A single histidine carries the phosphoryl group that our target, the bacterial phosphocarrier protein HPr, relays during sugar uptake.

Here is the target: MVSRIIEITNKSGLHVRPAARLSKAAEHCSSKVEIVYEGTVINAKSLLNIVSKAIAKGTEVELRCTGTNEEEDLEYMAEAFQNLE

And here is the starting nanobody: QVQLQESGGGLVQAGGSLRLSCKASGIGVSDLDITWYRQAPGKERELVALILDDGSAKTVDSVKGRFTISRDNVQNTVYLEMNNLKPEDTAVYYCNAEKDYSTPRYWGQGTQVTVSS

Predicted structure:
Amino acid sequence: MVSRIIEITNKSGLHVRPAARLSKAAEHCSSKVEIVYEGTVINAKSLLNIVSKAIAKGTEVELRCTGTNEEEDLEYMAEAFQNLE
Amino acid sequence: QVQLQESGGGLVQAGGSLRLSCKASGIGVSDLDITWYRQAPGKERELVALILDDGSAKTVDSVKGRFTISRDNVQNTVYLEMNNLKPEDTAVYYCNAEKDYSTPRYWGQGTQVTVSS
Repeated sequence: MVSRIIEITNKSGLHVRPAARLSKAAEHCSSKVEIVYEGTVINAKSLLNIVSKAIAKGTEVELRCTGTNEEEDLEYMAEAFQNLE
Repeated sequence: QVQLQESGGGLVQAGGSLRLSCKASGIGVSDLDITWYRQAPGKERELVALILDDGSAKTVDSVKGRFTISRDNVQNTVYLEMNNLKPEDTAVYYCNAEKDYSTPRYWGQGTQVTVSS
């Protein structure tokens, strides 16, 4: 398992469209991809789980990847977070 | 001006079915991400289902297999088909729309669904 702290910097936070982009990116990963927020573990492949937490701009979350390609998937997902609008 | 109008609620016995409608005006539903929420008395509003502008549809696990969300671009309406209804499905149902990353969110006024035993 590898992880990184990510600050949410996009205007709308992890609302419907940013959440959809993250979940689509996570679905391309072979790793288990999790977002940890306030002690809650969120399945990043689940659009509904991401949206339901209403994670706002300025929040720090922990991105976790677990699997054979976990390091590559962590970088891929970190880039996806950077490219949110 | 974008407006949403929910309809199709009512009183139904357990095991019954209803179809809710969320009719949009001022914009085409094909340009919107539509989310259905519900709120039971004394509870927080909870997400039930969504359909994205590309047609991708998702429902929460508690209603999976019972609820289906769909879109009719000709009627400019999003539907929530609810089957095998249970008393715990009793709530006011709201549709919510979002156009893009920076859009204001639009809410309807809600439609009451009551499921009796």

Every structure and binding effect that follows is computed, not measured. Numbering runs sequentially along each chain, without an antibody scheme. Each step edits the binder and is compared with the baseline, the best design so far.

## Step 1: An amide at 50

What happens when Leu50Asn puts a polar amide into CDR2? Predicted affinity decreases. Hydrophobic surface is given up, but neither version can be placed reliably on HPr, so no particular contact can be blamed.

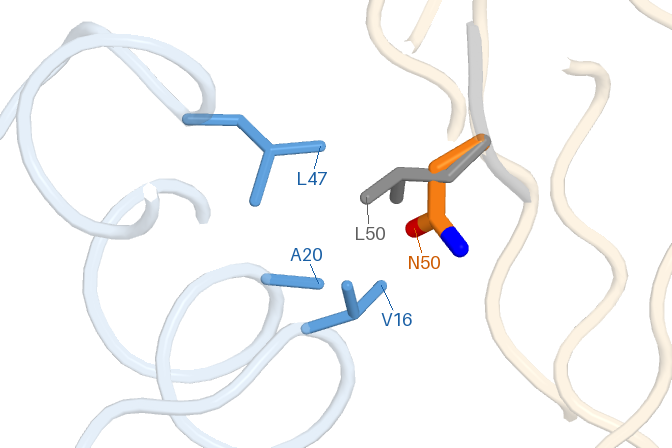
Leu50Asn with target Val16, Ala20 and Leu47, the old binder laid onto the new pose (old side chain gray, new orange, target blue). These views use one predicted model apiece and draw its polar contacts as dashes; the text counts only contacts that most of the models share.

## Step 2: A longer acid

Does one more methylene in CDR1 matter? Asp33Glu is predicted to be deleterious. It keeps the charge and extends the reach, but with the docking still uncertain, the cause is unknown.

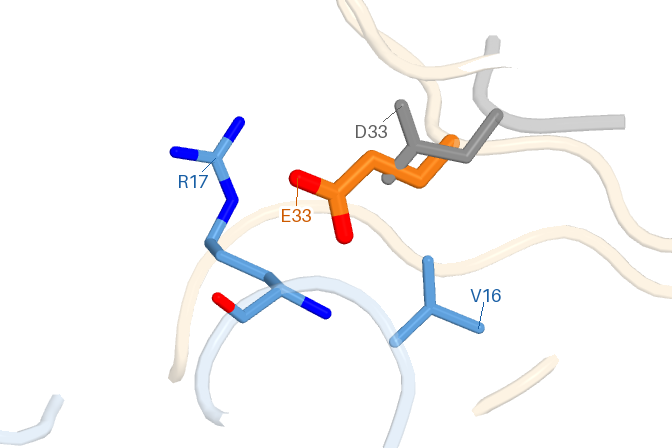
Asp33Glu with target Val16 and Arg17.

## Step 3: Polarity in two loops

What of Leu50Lys/Leu52Gln/Tyr101Glu, spanning CDR2 and CDR3? This variant is predicted to bind more weakly. Two aliphatic side chains and a ring become polar or charged, and no dependable pose tells us which matters.

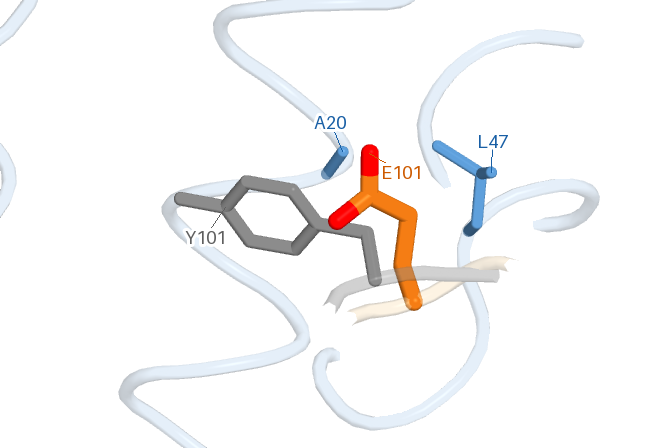
Tyr101Glu with target Ala20 and Leu47, the old binder laid onto the new pose.

## Step 4: A larger ring

Suppose that CDR3 position stays aromatic, as in Tyr101Trp? The result is a predicted loss. Indole is bulkier than phenol and lacks its hydroxyl, though how either meets HPr is unresolved here.

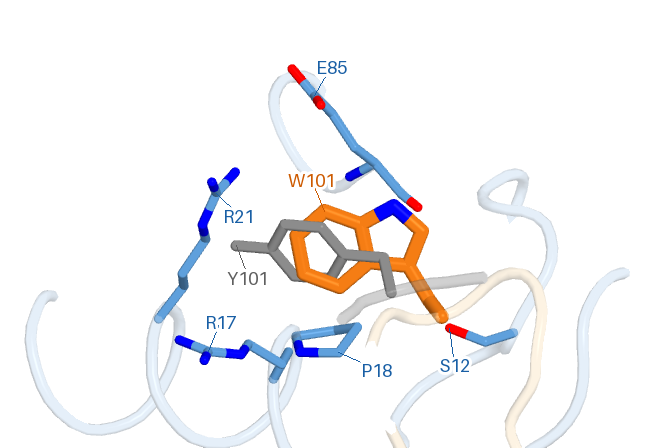
Tyr101Trp with target Ser12, Arg17, Pro18, Arg21 and Glu85.

## Step 5: A charge at 50

How does Leu50Arg fare? It is predicted to be deleterious. Since asparagine also loses, we might infer that this CDR2 position prefers a nonpolar residue, although we have no trustworthy contacts to check.

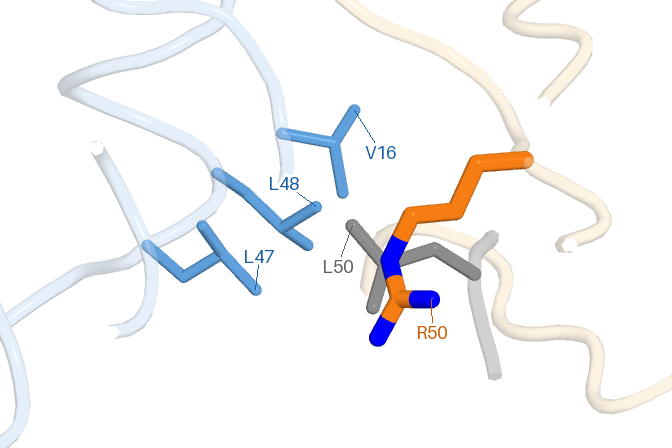
Leu50Arg with target Val16, Leu47 and Leu48.

## Step 6: More hydrophobic surface

And if Leu50Phe/Lys58Ile/Glu98Leu makes CDR2 and CDR3 greasier? Predicted affinity falls. A ring arrives as two charges leave, and the unsettled model cannot separate their effects.

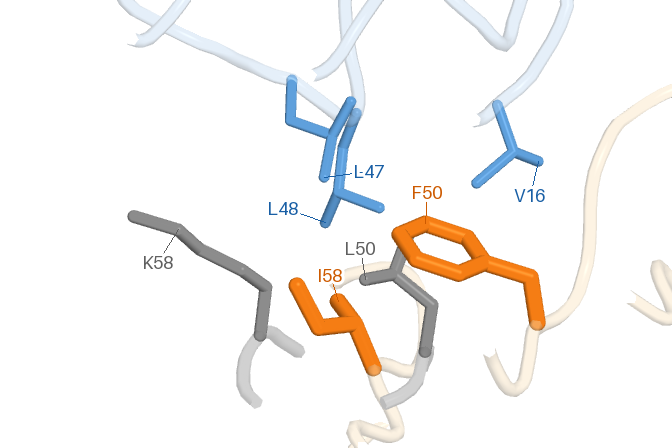
Leu50Phe/Lys58Ile with target Val16, Leu47 and Leu48.

## Step 7: Valine at 105

What does Arg105Val do late in CDR3? It brings a predicted loss. A long cation becomes a short, branched hydrocarbon, again without a clear binding mode to explain the cost.

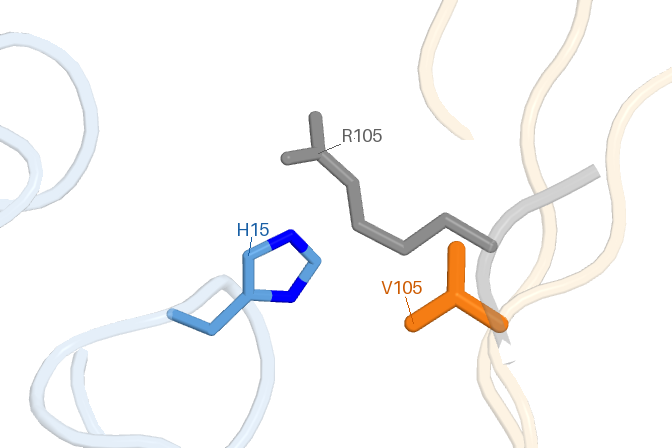
Arg105Val with target His15.

## Step 8: A ring at 98

Would Glu98Tyr, trading a CDR3 acid for a phenol, help or hurt? The binder is predicted to bind more weakly. Its placement remains too doubtful to say why.

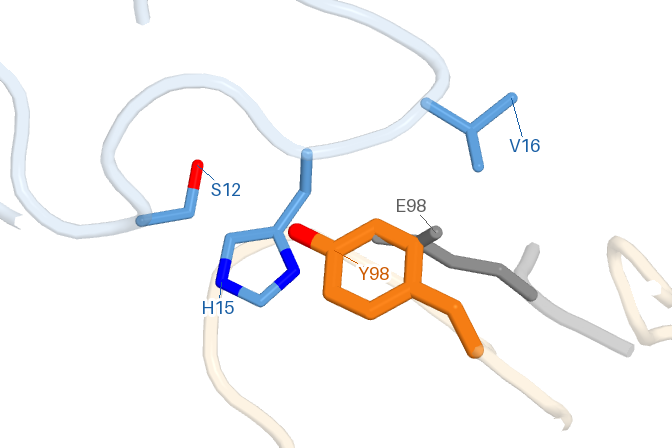
Glu98Tyr with target Ser12, His15 and Val16.

## Step 9: An isomer at 52

Does Leu52Ile, which only moves a branch point in CDR2, register? Yes, as a predicted loss that no reliable contact accounts for. The starting design is still our baseline.

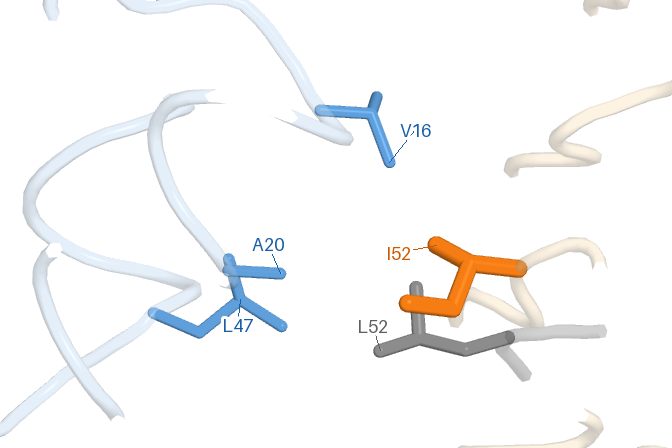
Leu52Ile with target Val16, Ala20 and Leu47.

## Step 10: Glycine at 100

What if Asp100Gly removes a CDR3 side chain altogether? Predicted affinity increases, and this becomes the baseline. For the first time the binder has a well-defined pose, yet Gly100 only grazes target Arg17. The benefit may therefore come from shedding an awkward carboxylate, or from the backbone freedom that glycine gives a loop.

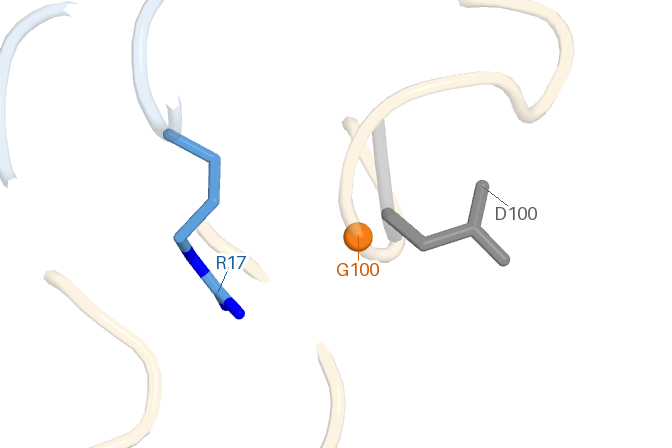
Asp100Gly with target Arg17.

## Step 11: Positions 58, 101 and 102

How does this baseline respond to Lys58Asp/Tyr101Phe/Ser102Asn? The modelled interface deteriorates, and the pose becomes uncertain again. Beforehand, binder Lys58 rests against target Leu48, while Ser102 has no steady partner. Binder Tyr101 lies against target Arg17, Pro18, Arg21 and Glu85, and hydrogen-bonds to Arg21. A short acid may replace lysine's long hydrocarbon stem poorly beside a leucine, but no edit is isolated.

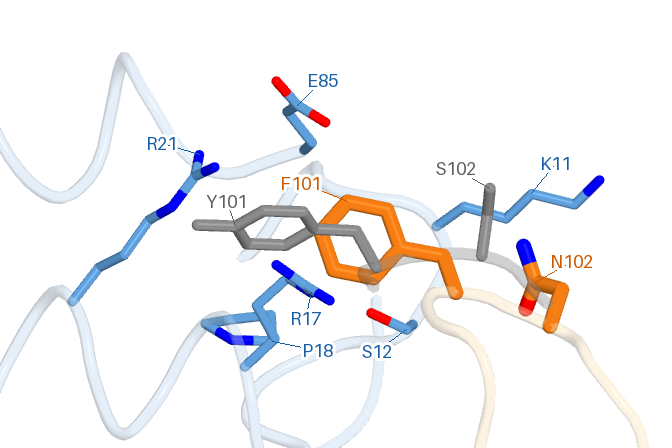
Tyr101Phe/Ser102Asn with target Lys11, Ser12, Arg17, Pro18, Arg21 and Glu85.

## Step 12: Redistributing charge

What do you expect from Lys58Leu/Glu98Ile/Tyr101Lys? The predicted loss is large, and the baseline stands. In it, binder Glu98 hydrogen-bonds to target His15 and touches Val16. An isoleucine side chain cannot make that bond, and Lys101 would bring positive charge toward target Arg17 and Arg21. Both are only plausible causes, since the variant has no credible pose and position 58 changes too.

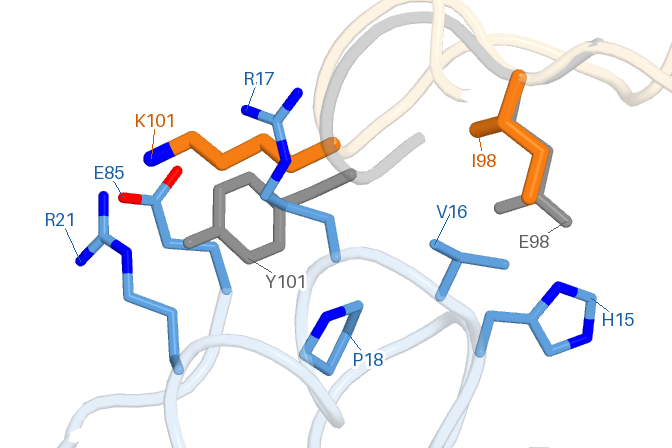
Glu98Ile/Tyr101Lys with target His15, Val16, Arg17, Pro18, Arg21 and Glu85, the variant laid onto the baseline's pose.

## Step 13: Three edits in CDR3

Where does Glu98Gly/Tyr101Phe/Arg105Pro take us? The combination is predicted to be beneficial, and all three edits carry forward. Gly98 gives up the hydrogen bond to target His15 and now just brushes it. Pro105 keeps arginine's contact with that histidine and adds target Ser12. Phe101 loses the hydrogen bond to target Arg21 but retains the ring's packing, reaches Leu84, and makes backbone hydrogen bonds with Asn10 and Ser12.

The whole binder shifts as well. Its framework Tyr37 now hydrogen-bonds to the backbone of target Val51 and meets Ala54, and its Glu44 forms a salt bridge with target Lys53. Binder Leu50 and Leu52 let go of target Leu47. Glycine and proline may reshape the loop, but credit belongs to the set.

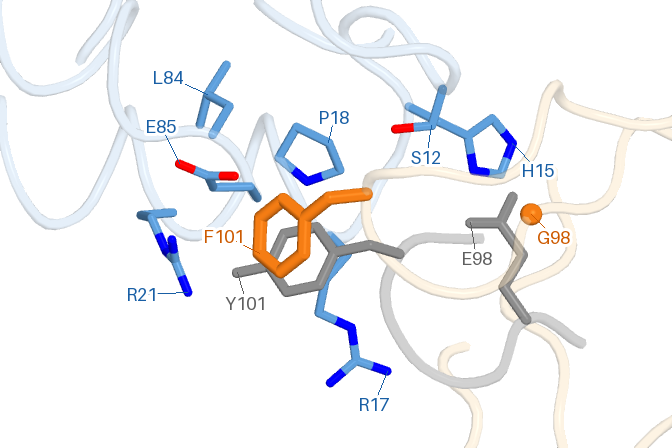
Glu98Gly/Tyr101Phe with target Ser12, His15, Arg17, Pro18, Arg21, Leu84 and Glu85.

## Step 14: An acid at 52

What follows when Leu52Glu adds a charge to CDR2? Predicted affinity increases sharply, giving a new baseline. Glutamate lies against target Val16 as leucine did, and binder Phe101 gains a backbone-to-backbone hydrogen bond with target Lys11. These contacts hardly explain so large a gain. Perhaps negative charge suits a face bearing target Arg17, although Glu52 makes no salt bridge itself.

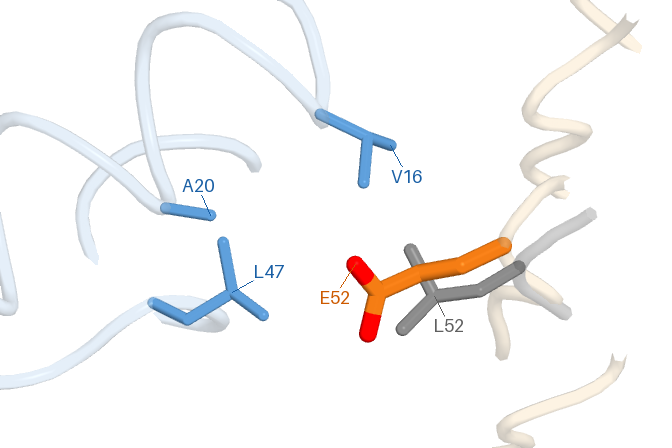
Leu52Glu with target Val16, Ala20 and Leu47.

## Step 15: Moving a ring

How about Asp33Phe/Phe101Asn/Ser102Gln, which adds a ring to CDR1 and takes one from CDR3? It is predicted to bind far more weakly and is not kept. Phe33 touches target Val16 and Arg17 but forfeits aspartate's salt bridge to Arg17. Asn101 loses the backbone hydrogen bonds and keeps only target Glu85, while position 102 stays peripheral. Either the lost charge pair or the lost ring could dominate.

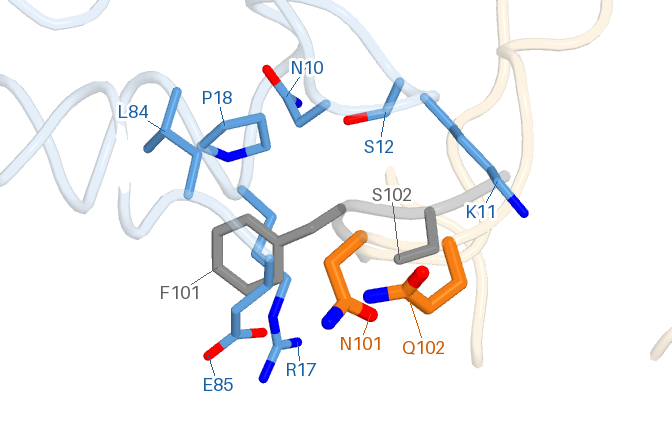
Phe101Asn/Ser102Gln with target Asn10, Lys11, Ser12, Arg17, Pro18, Leu84 and Glu85.

## Step 16: Leucine at 101

What does Phe101Leu do on its own? The modelled interface deteriorates, so phenylalanine stays. Leucine packs against the same target residues and keeps a backbone bond to Ser12, but those to Asn10 and Lys11 vanish. Binder Gly100 loses its own bond to target Ser12, and binder Leu50 trades target Val51 for Leu47. The flat ring probably holds the loop where its backbone can pair with HPr.

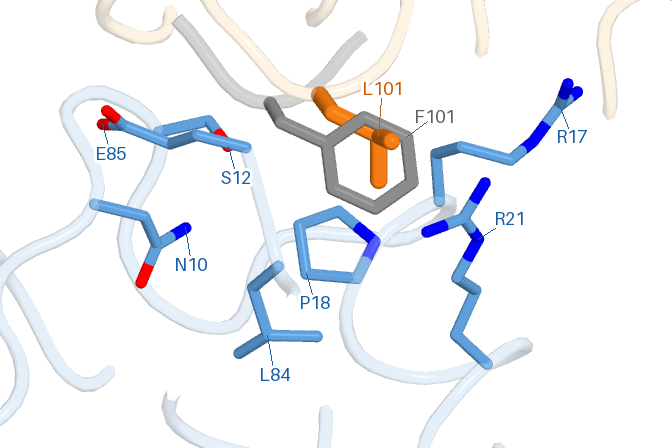
Phe101Leu with target Asn10, Ser12, Arg17, Pro18, Arg21, Leu84 and Glu85.

## What HPr asks of a binder

The best design comes from step 14. It carries Leu52Glu/Glu98Gly/Asp100Gly/Tyr101Phe/Arg105Pro and is predicted to bind far more tightly than the start.

Its sequence is: QVQLQESGGGLVQAGGSLRLSCKASGIGVSDLDITWYRQAPGKERELVALIEDDGSAKTVDSVKGRFTISRDNVQNTVYLEMNNLKPEDTAVYYCNAGKGFSTPPYWGQGTQVTVSS

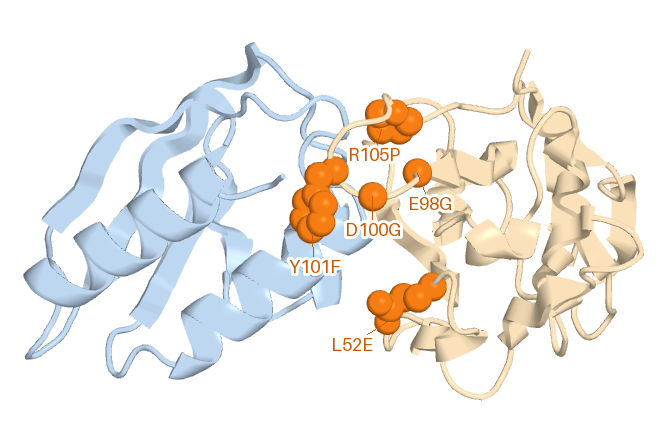
The final complex, with HPr pale blue, the binder pale orange and side chains that differ from the start as orange spheres.

The predictions favor a CDR3 with glycine at 100 and phenylalanine at 101, its ring against target Arg17, Pro18, Arg21, Leu84 and Glu85, and its backbone bonded to Asn10 through Ser12. Binder Gly98 and Pro105, beside target His15, are supported only as a set with Phe101.

They also favor acids: binder Asp33 and Asp53 pair with target Arg17, binder Glu44 pairs with target Lys53, and glutamate clearly beats leucine at binder position 52. The target's hydrophobic patch around Leu48 and Val51 is covered by binder Leu47, Leu50 and Lys58, with Tyr37 alongside.

The predictions argue against leucine at 101 and, on the less certain starting design, against asparagine or arginine at 50. Combinations that replace Asp33 or Lys58, or remove the ring at 101, are disfavored too.